Side-chain edits to a nanobody against ImuA

The target was the protein ImuA from Rhodobacterales, or possibly one domain of it: MLELWPDVYLTLGRVHEACGPSRRSLAIMIAQKTQGPIFWIVPQWGTDYLHADGMISFINPGRLTFLSPKRAEDILWCVEEVLRSGAVPLVVVDLPSLPALTPIRRLHLAAETGMSDGTSRPLGLLLTPGDGGAPGVESRWQLTASHQGPNNSWQLERIRSRTDAPRSWQLSLNPSGYELRPFRKGSKLYSGE

The starting binder was a nanobody (VHH): QVQLQESGGGLVQAGGSLRLSCAASRSLPSNSIINWYRQPPGMQRELVATIFSRGRTFYADSVKGRFTISRDRARNTVYLQMNSLKPEDTGVYYCNALASVRGVRVGSDYWGQGTQVTVSS

Structure prediction before any mutation:
């Protein structure tokens, strides 16, 4: 298990999904909790955002390898190869659309091979548009900027998990680090606006 | 420990060719990934080419069609064949291996010391 925050875990050696407008920020927050090299795979038609200086500056650039495959079918193939290597603890892939189930099952098999043949327990992180829905992922998370509260605030939602019930939190970045607060029962949060 | 040593750099006229070699100090796992990076003068290091474990290759647009990455597993060596060189290809070329080697820390990321390539006009 990778612990991001209290009660917020990612099962290692599995493929997870991040969606919502701030999904790339969530990917950076996840990366901050990992050690070692990172692959970040972006489609060729989306490379204009590869070198954004915002949240990406929180990651030592020496960790990052960016790949931009030209063909859509090559995107998940690259993820599969990275997971199989057993040497890359995190691979992030920015997908323009939801993937099919069969490729996702291959990613899980590749991660399993990487763990058995290597010494790494890799994470695959799929960044998907809208509310997500990639089939066969271990968990699905949504991050949305919050206009309620201080700057650098988000709503984090666990939409789906194989192991845990859906849940929501308020996430804030303060000078001392990230602070996570659960949403209170009976309160309607502004995530559904 | 895994150590990588680049060789084959040097001074070459525009339009010329060089072949860079990256020798590993020990056998790398079959599922390892090998990259070539370059650092142009005064610029950040940039990815040039990748060879994946199953032999598929990926190239930066700026070198596509001119550069070829290849791997000789028997010799523990990866090559970068650089043809039709341009002054813009000038820089320090680094070999990078992503390999999980028994007895070495997880998530290992190995870099060579680099070899200088200078392309004169």
């Amino acid at each position: 298990m990778l612990e991001l925050w209290p009660d917020v875990y990612l099962t290692l050696g599995r493929v997870h999904e991040a969606c919502g407008p701030s999904r790339r920020s969530l990917a950076i927050m996840i990366a901050q909790k990992t050690q070692g090299p990172i692959f970040w795979i972006v489609p060729q038609w989306g490379t204009d955002y590869l070198h954004a200086d915002g949240m990406i500056s929180f990651i030592n650039p020496g960790r990052l390898t960016f790949l931009s495959p030209k063909r859509a079918e090559d995107i998940l193939w690259c993820v599969e190869e990275v997971l199989r290597s057993g040497a890359v603890p995190l691979v992030v892939v920015d997908l323009p659309s939801l993937p099919a189930l069969t490729p996702i099952r291959r990613l899980h098999l590749a991660a399993e091979t990487g763990m058995s043949d290597g010494t790494s327990r890799p994470l695959g992180l799929l960044l998907t548009p809208g509310d997500g829905g990639a089939p066969g992922v271990e968990s699905r998370w949504q991050l949305t900027a919050s206009h309620q509260g201080p700057n650098n605030s988000w709503q984090l939602e666990r939409i789906r998990s194989r192991t845990d019930a859906p849940r929501s939190w308020q996430l804030s970045l303060n000078p001392s680090g990230y602070e996570l607060r659960p949403f209170r029962k009976g309160s309607k949060l502004y995530s559904g606006e | 420990q895994v150590q990588l040593q680049e060789s084959g750099g040097g001074l070459v006229q525009a339009g010329g060719s060089l072949r860079l070699s990256c020798a590993a100090s020990r056998s790398l796992p079959s599922n390892s990934i090998i990259n070539w990076y370059r650092q142009p003068p005064g610029m950040q290091r940039e990815l040039v080419a990748t060879i994946f474990s199953r032999g598929r290759t990926f190239y930066a647009d700026s070198v596509k069609g001119r550069f070829t990455i290849s791997r000789d597993r028997a010799r523990n060596t990866v090559y970068l064949q650089m043809n039709s060189l341009k002054p813009e290809d000038t820089g320090v070329y680094y070999c990078n291996a992503l390999a999980s080697v028994r007895g070495v820390r997880v998530g290992s990321d190995y870099w060579g010391q680099g070899t200088q390539v200078t392309v004169s006009s």

Residues are numbered sequentially along each chain, not by an antibody scheme. The structures and the direction of every change in binding were computed predictions, and none was checked by experiment.

The site on ImuA was a largely nonpolar patch where strand residues Phe39, Thr65 and Leu67 lay beside helical residues Trp77, Cys78, Glu81, Val82 and Ser85. The nanobody covered it with Ile33 from CDR1 and Phe52 from CDR2. Around these, binder Phe58 met target Leu67 and Pro69, binder Leu98 in CDR3 met target Pro37, Phe39 and Val88, and binder Arg54 and Arg56 formed salt bridges with target Glu81 and Asp74, respectively. Every edit was to the nanobody, and each variant was built from and compared with the best design so far, called the incumbent.

1. Threonine in place of Ile33 made predicted binding much weaker. The isoleucine had rested against target Phe39, Val82 and Ser85, whereas the variant could not be placed reliably on the target. Threonine keeps the branched shape but is smaller and carries a hydroxyl, so it probably covered this greasy surface poorly.

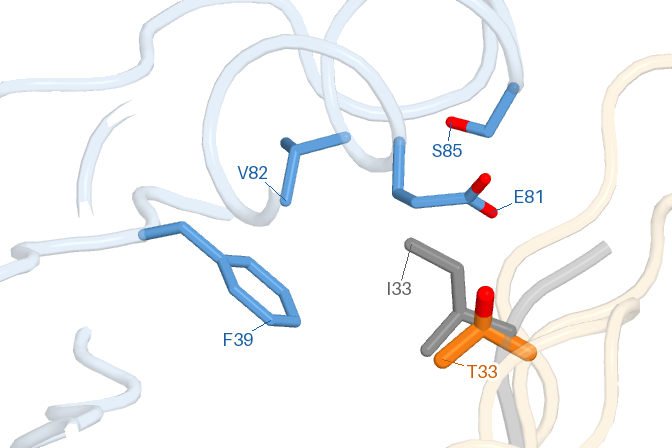
Threonine in place of Ile33 near target Phe39, Val82 and Ser85, with the old side chain gray, the new one orange and target residues blue. The close-ups each come from a single predicted structure, whose polar contacts are dashed; only those that persist from model to model count as bonds in the text.

2. With arginine in place of Ile33, predicted binding was again much weaker. No trustworthy arrangement of the complex emerged. Burying a charge costs favorable interactions with water, and target Phe39 and Val82 presumably offered little in return.

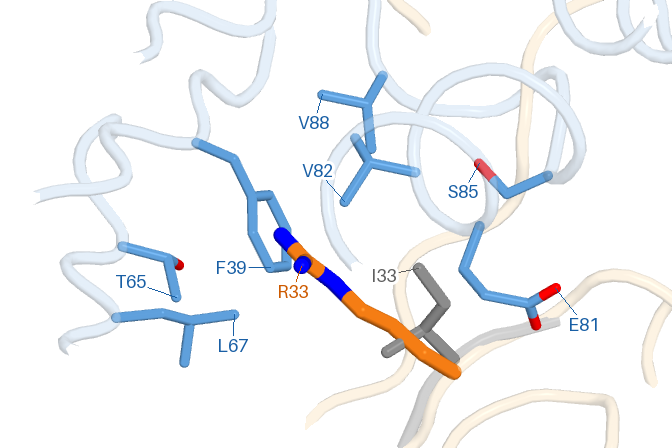
Arginine in place of Ile33, overlaid on the incumbent's pose near target Phe39, Val82 and Ser85.

3. Asparagine in place of Ile33, together with lysine in place of Ser53, gave much weaker predicted binding. The serine, in CDR2, had hydrogen-bonded to target Glu81, and the new contacts were uncertain. Another polar residue at binder position 33 could explain the loss, although the lysine's share was not separated.

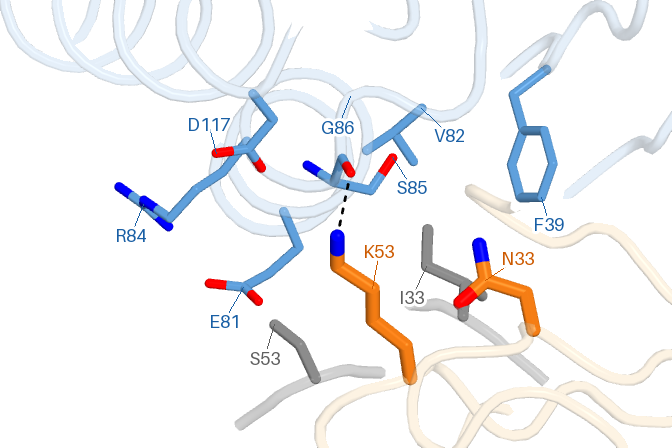
Asparagine in place of Ile33 and lysine in place of Ser53, near target Phe39, Glu81 and Ser85.

4. This variant carried tryptophan in place of Phe52 and phenylalanine in place of Leu98, and its predicted binding was far weaker. Binder Phe52 had fitted among target Leu67, Trp77, Cys78, Glu81 and Val82, while Leu98 had covered the area around target Pro37. Both replacements were hydrophobic but larger, which suggested crowding, though the modelled complex was too uncertain to show it.

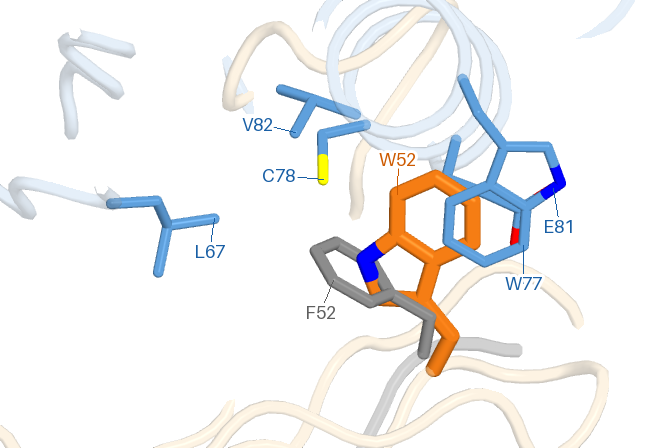
Tryptophan in place of Phe52, overlaid on the incumbent's pose near target Leu67, Trp77 and Val82.

5. Glutamine in place of Phe52 and proline in place of Val106 left predicted binding much weaker. The nanobody found no convincing position on the target. The valine, in CDR3, had only grazed target Thr119 and Ser120, so losing the aromatic ring seemed the likelier cause, but proline may also have distorted its loop.

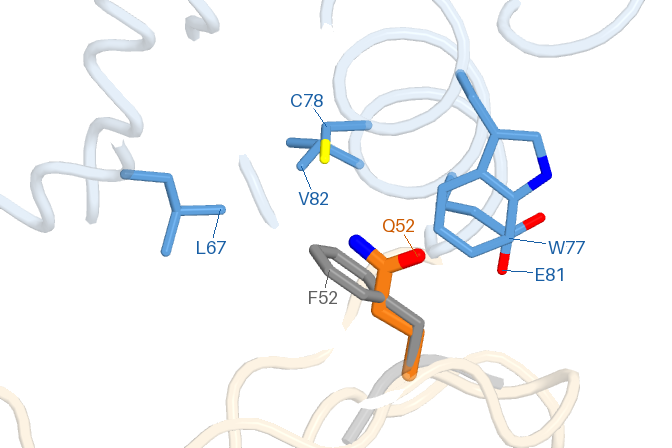
Glutamine in place of Phe52, overlaid on the incumbent's pose near target Leu67, Trp77 and Glu81.

6. Alanine in place of Thr57 made predicted binding stronger, and this variant became the incumbent. Neither residue at this CDR2 position kept steady contact with the target. Nearby, binder Phe58 gained contact with target Trp77, while binder Ser53 lost its backbone hydrogen bond to target Glu81 and binder Arg54 lost its packing against that glutamate. The loop may have settled differently, but the contacts did not clearly explain the gain.

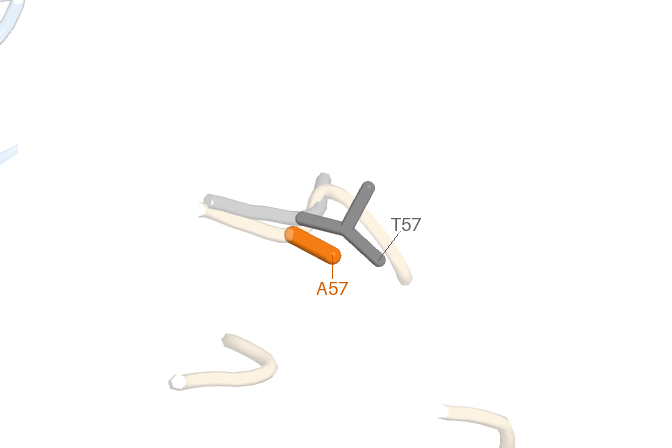
Alanine in place of Thr57, with no target residue close enough to be drawn.

7. Tyrosine in place of Phe52, tryptophan in place of Arg56 and serine in place of Val106 together gave much weaker predicted binding. The edits added a hydroxyl to a closely surrounded ring, removed the salt bridge to target Asp74 and replaced a side chain that had touched target Ser120. Without a dependable model of the complex, none could be singled out.

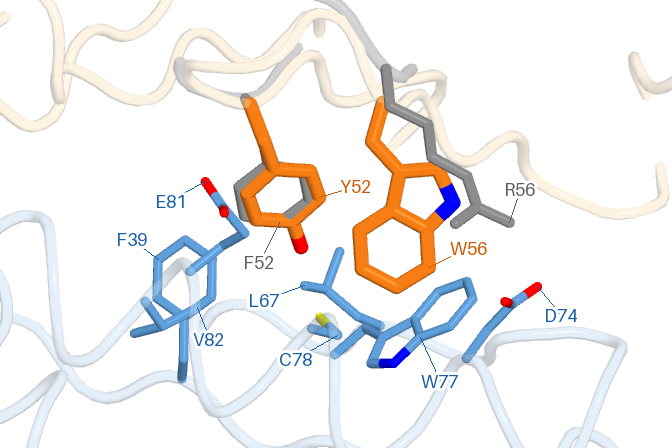
Tyrosine in place of Phe52 and tryptophan in place of Arg56, near target Asp74, Trp77 and Val82.

8. With leucine in place of Arg56 and leucine in place of Ala99, predicted binding was about the same, and the incumbent stayed. Binder Leu56 lay against target Trp77 and Cys78, giving up the salt bridge to target Asp74 but also removing a like charge near target Arg71. Those effects may have cancelled, amid other contacts gained and lost. Binder position 99 only brushed target Ala87, before and after.

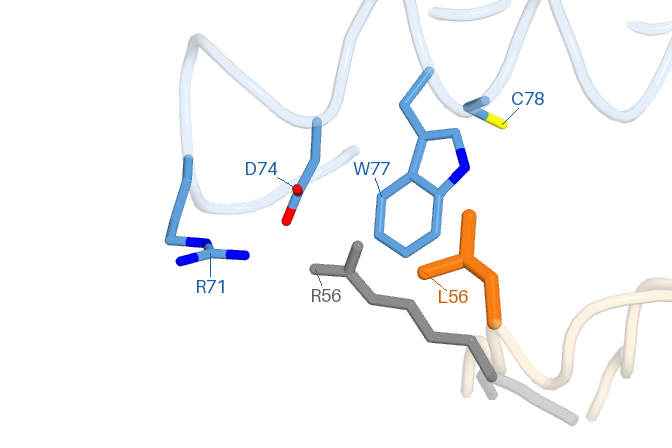
Leucine in place of Arg56, near target Arg71, Asp74, Trp77 and Cys78.

9. Methionine in place of Phe52, alanine in place of Arg56 and proline in place of Ser100 made predicted binding weaker. The methionine still reached target Leu67 and Glu81 but missed Trp77, Cys78 and Val82. The alanine made no lasting contact, and the proline lacked the serine's hydrogen bond to the backbone of target Gly86. A flexible nonpolar chain seemed to replace the ring only partly, though any of these losses could have mattered.

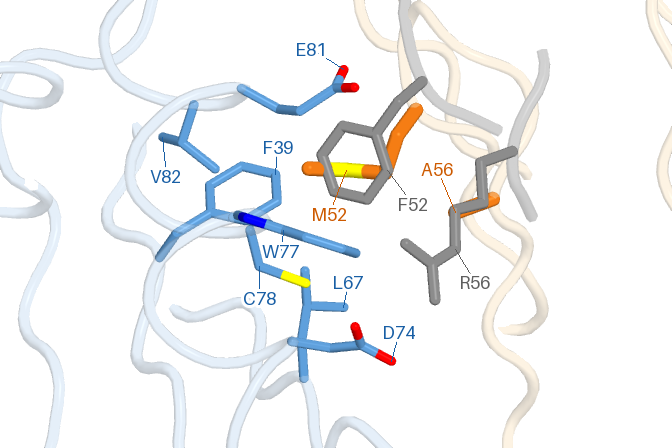
Methionine in place of Phe52 and alanine in place of Arg56, near target Leu67, Asp74, Trp77 and Glu81.

10. Tyrosine in place of Phe52 and tryptophan in place of Arg56 returned, now with tyrosine in place of Asp109, and predicted binding was far weaker. The aspartate, in CDR3, had leaned on target Pro37, and the variant's own contacts could not be established. The resemblance to variant 7 pointed to the shared edits without distinguishing between them.

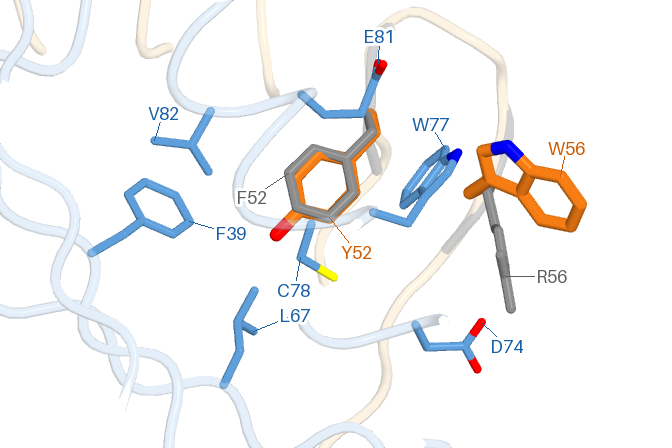
Tyrosine in place of Phe52 and tryptophan in place of Arg56, overlaid on the incumbent's pose near target Asp74 and Trp77.

11. A variant with tyrosine in place of Ile33, tyrosine in place of Arg105 and histidine in place of Val106 had much weaker predicted binding. Its placement was unreliable. In the incumbent, binder Arg105 had no steady partner and Val106 touched target Ser120, while binder Ile33 sat against target Val82 and Ser85. A large ring may not have fitted the isoleucine's space, although the CDR3 edits could have contributed.

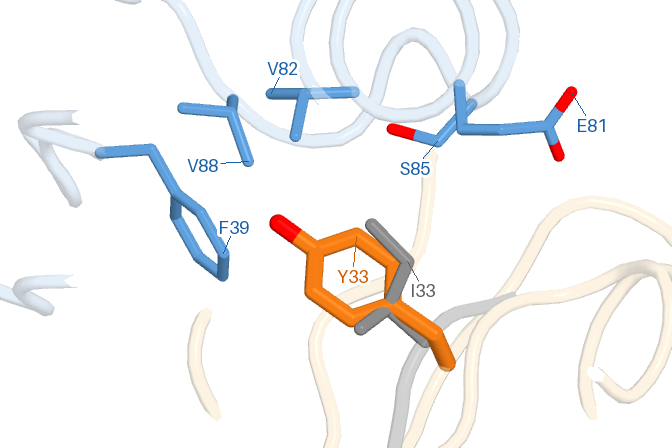
Tyrosine in place of Ile33, near target Phe39, Val82 and Ser85.

12. Combining tyrosine in place of Phe52, alanine in place of Ser108 and phenylalanine in place of Asp109 also made predicted binding much weaker. The serine had scarcely reached target Ala87, the aspartate had met target Pro37, and no credible complex was obtained. Because binder Arg56 was intact here, suspicion grew around the tyrosine at position 52, whose hydroxyl would need both room and a polar partner.

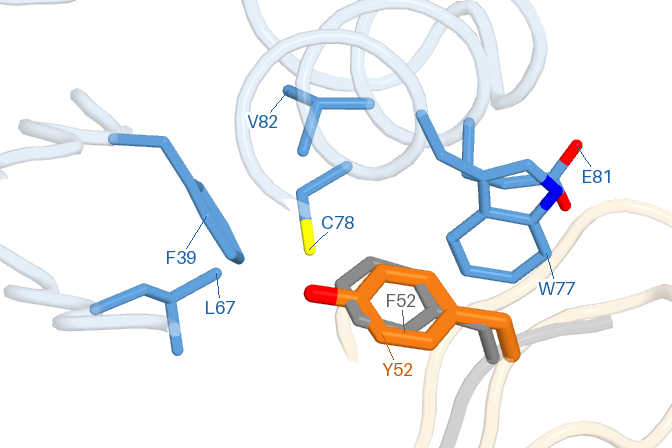
Tyrosine in place of Phe52, near target Phe39, Leu67, Trp77 and Val82.

13. Methionine in place of Asn35 and asparagine in place of Phe52 produced far weaker predicted binding. Binder Asn35, in CDR1, had made only glancing contact with target Phe39 and Thr65. The new interface was unresolved, but a small amide was probably a poor substitute for a broad ring against the target's helix, and the longer methionine may have added strain.

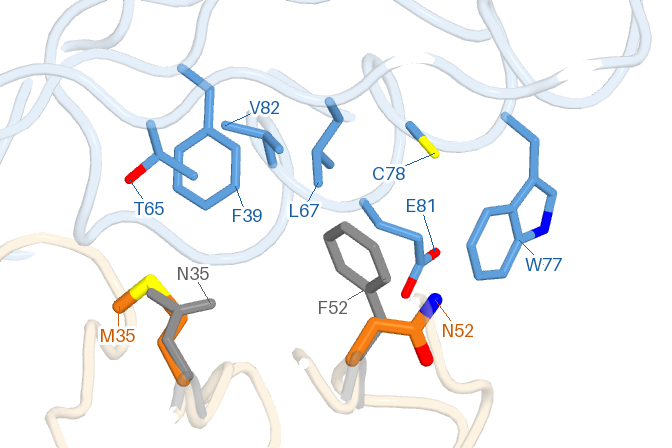
Methionine in place of Asn35 and asparagine in place of Phe52, overlaid on the incumbent's pose near target Phe39, Thr65 and Trp77.

14. With tyrosine in place of Phe58 and alanine in place of Ser100, predicted binding was stronger, and both edits joined Ala57 in the incumbent. The phenylalanine had been lying against target Pro69, Asp74, Trp77 and Cys78. The tyrosine instead lay along target Leu67, Ser68 and Pro69 and hydrogen-bonded to the Ser68 backbone, a plausible benefit of giving a hydroxyl a partner. The alanine gave up the hydrogen bond to target Gly86 and only skimmed that loop. Among other shifts, binder Asp61 gained a salt bridge to target Lys70 and binder Phe52 lost contact with target Leu67. Neither edit could be credited alone.

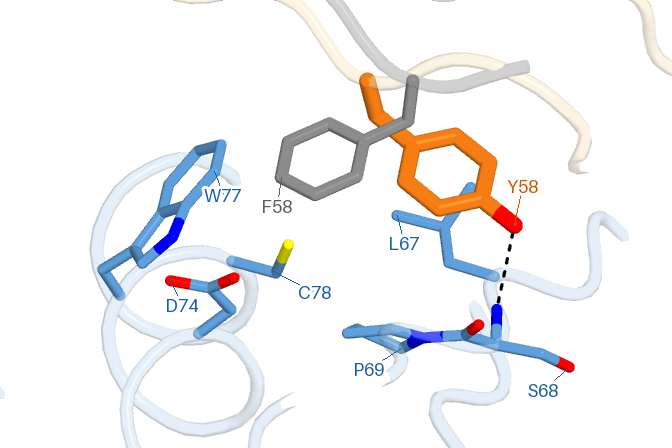
Tyrosine in place of Phe58, near target Leu67, Ser68, Pro69 and Trp77.

15. Serine in place of Phe52, lysine in place of Tyr58 and tyrosine in place of Ala99 made predicted binding much weaker. The edits removed the ring facing target Trp77, Glu81 and Val82 and the ring bonded to target Ser68, while adding bulk near target Ala87. The variant had no well-defined placement, plausibly because CDR2 had lost so much aromatic surface.

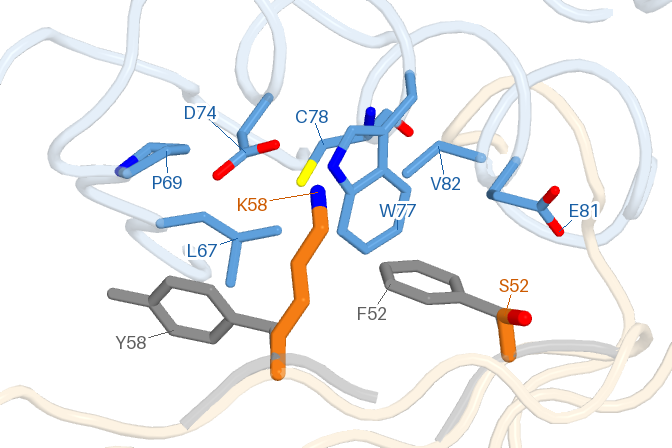
Serine in place of Phe52 and lysine in place of Tyr58, overlaid on the incumbent's pose near target Leu67, Pro69 and Trp77.

16. Isoleucine in place of Leu98, isoleucine in place of Val106 and asparagine in place of Asp109 gave stronger predicted binding, and all were carried forward. Binder Ile98 kept the contacts with target Pro37 and Phe39, while Ile106 kept target Gln35 but not Gly36 or Pro89. The aspartate had by now no steady partner, whereas the asparagine hydrogen-bonded to the backbone of target Gly62. An amide can donate a hydrogen bond where a carboxylate cannot, which may have helped, though this edit was not isolated. Elsewhere, binder Asp61 gained a hydrogen bond to target Gln44, and binder Tyr37 lost its bond to target Thr65.

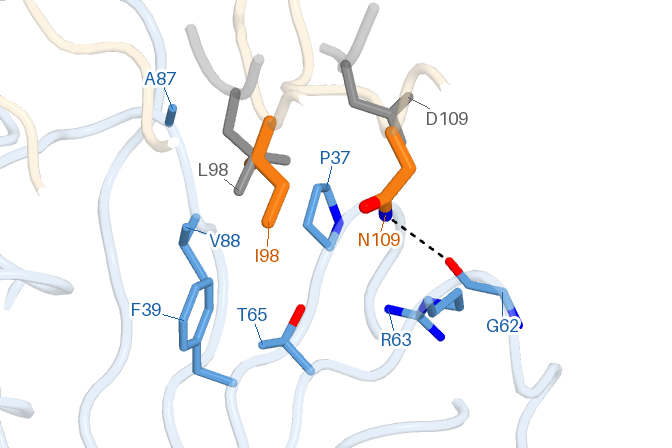
Isoleucine in place of Leu98 and asparagine in place of Asp109, near target Pro37, Phe39 and Gly62.

17. With tyrosine in place of Phe52 and valine in place of Tyr58, predicted binding was far weaker. Binder Tyr52 still touched target Trp77 and Glu81 but no longer Val82. Binder Val58 reached target Trp77 but lost the packing along target Leu67 to Pro69 and the backbone hydrogen bond there. Both edits probably contributed.

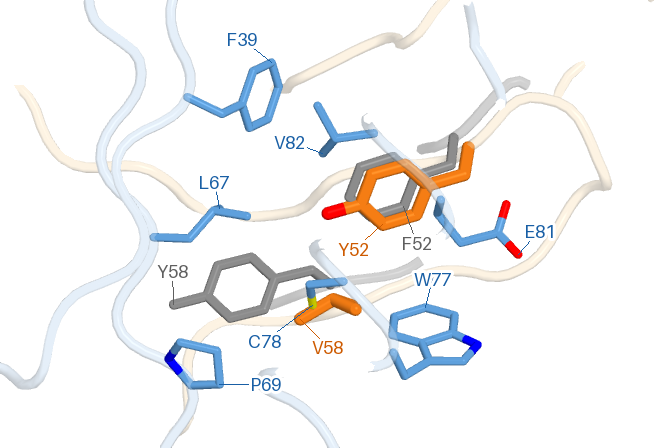
Tyrosine in place of Phe52 and valine in place of Tyr58, near target Leu67, Pro69, Trp77 and Val82.

18. Valine in place of Phe52 made predicted binding much weaker. The valine touched target Glu81 but fell short of Trp77 and Val82, and binder Arg54 lost its packing against target Arg84. As a lone edit, it suggested that being hydrophobic was not enough here, and that the ring's reach and flat shape mattered too.

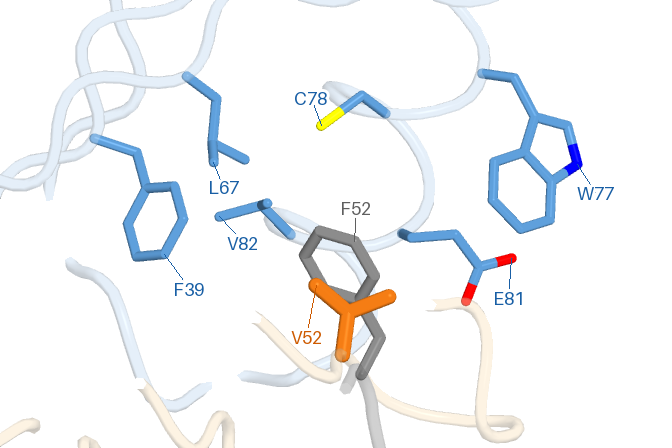
Valine in place of Phe52, near target Trp77, Glu81 and Val82.

The best design overall was variant 16: QVQLQESGGGLVQAGGSLRLSCAASRSLPSNSIINWYRQPPGMQRELVATIFSRGRAYYADSVKGRFTISRDRARNTVYLQMNSLKPEDTGVYYCNAIAAVRGVRIGSNYWGQGTQVTVSS

It differed from the start by Ala57, Tyr58, Ile98, Ala100, Ile106 and Asn109. Its predicted binding was much stronger than that of the starting nanobody, and its interface was modelled with confidence.

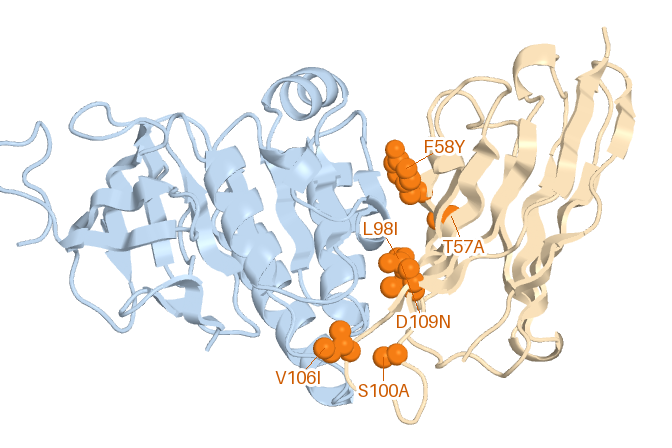
The whole final complex, with the target pale blue, the binder pale orange and the side chains that differ from the start as orange spheres.

Above all, the predictions favored keeping binder Ile33 and Phe52. Position 33 suited a medium-sized nonpolar side chain against target Phe39 and Ser85, and position 52 suited a plain phenyl ring against target Trp77, Glu81 and Val82. Every variant that altered either had weaker predicted binding, although only threonine and arginine at 33 and valine at 52 were tried alone.

Around that core, the favored designs paired nonpolar packing with hydrogen bonds to the target's backbone: tyrosine at binder position 58 beside target Ser68, a branched aliphatic residue at 98 over target Pro37 and Phe39, and asparagine at 109 beside target Gly62. These arrived in combinations, as did binder Ala100 and Ile106, so only alanine at 57 had a gain of its own to show. Binder position 56 appeared to accept either arginine or leucine against target Trp77. The predictions argued against polar, charged, smaller or bulkier replacements at binder positions 33 and 52, and favored refining the rim while leaving that core intact.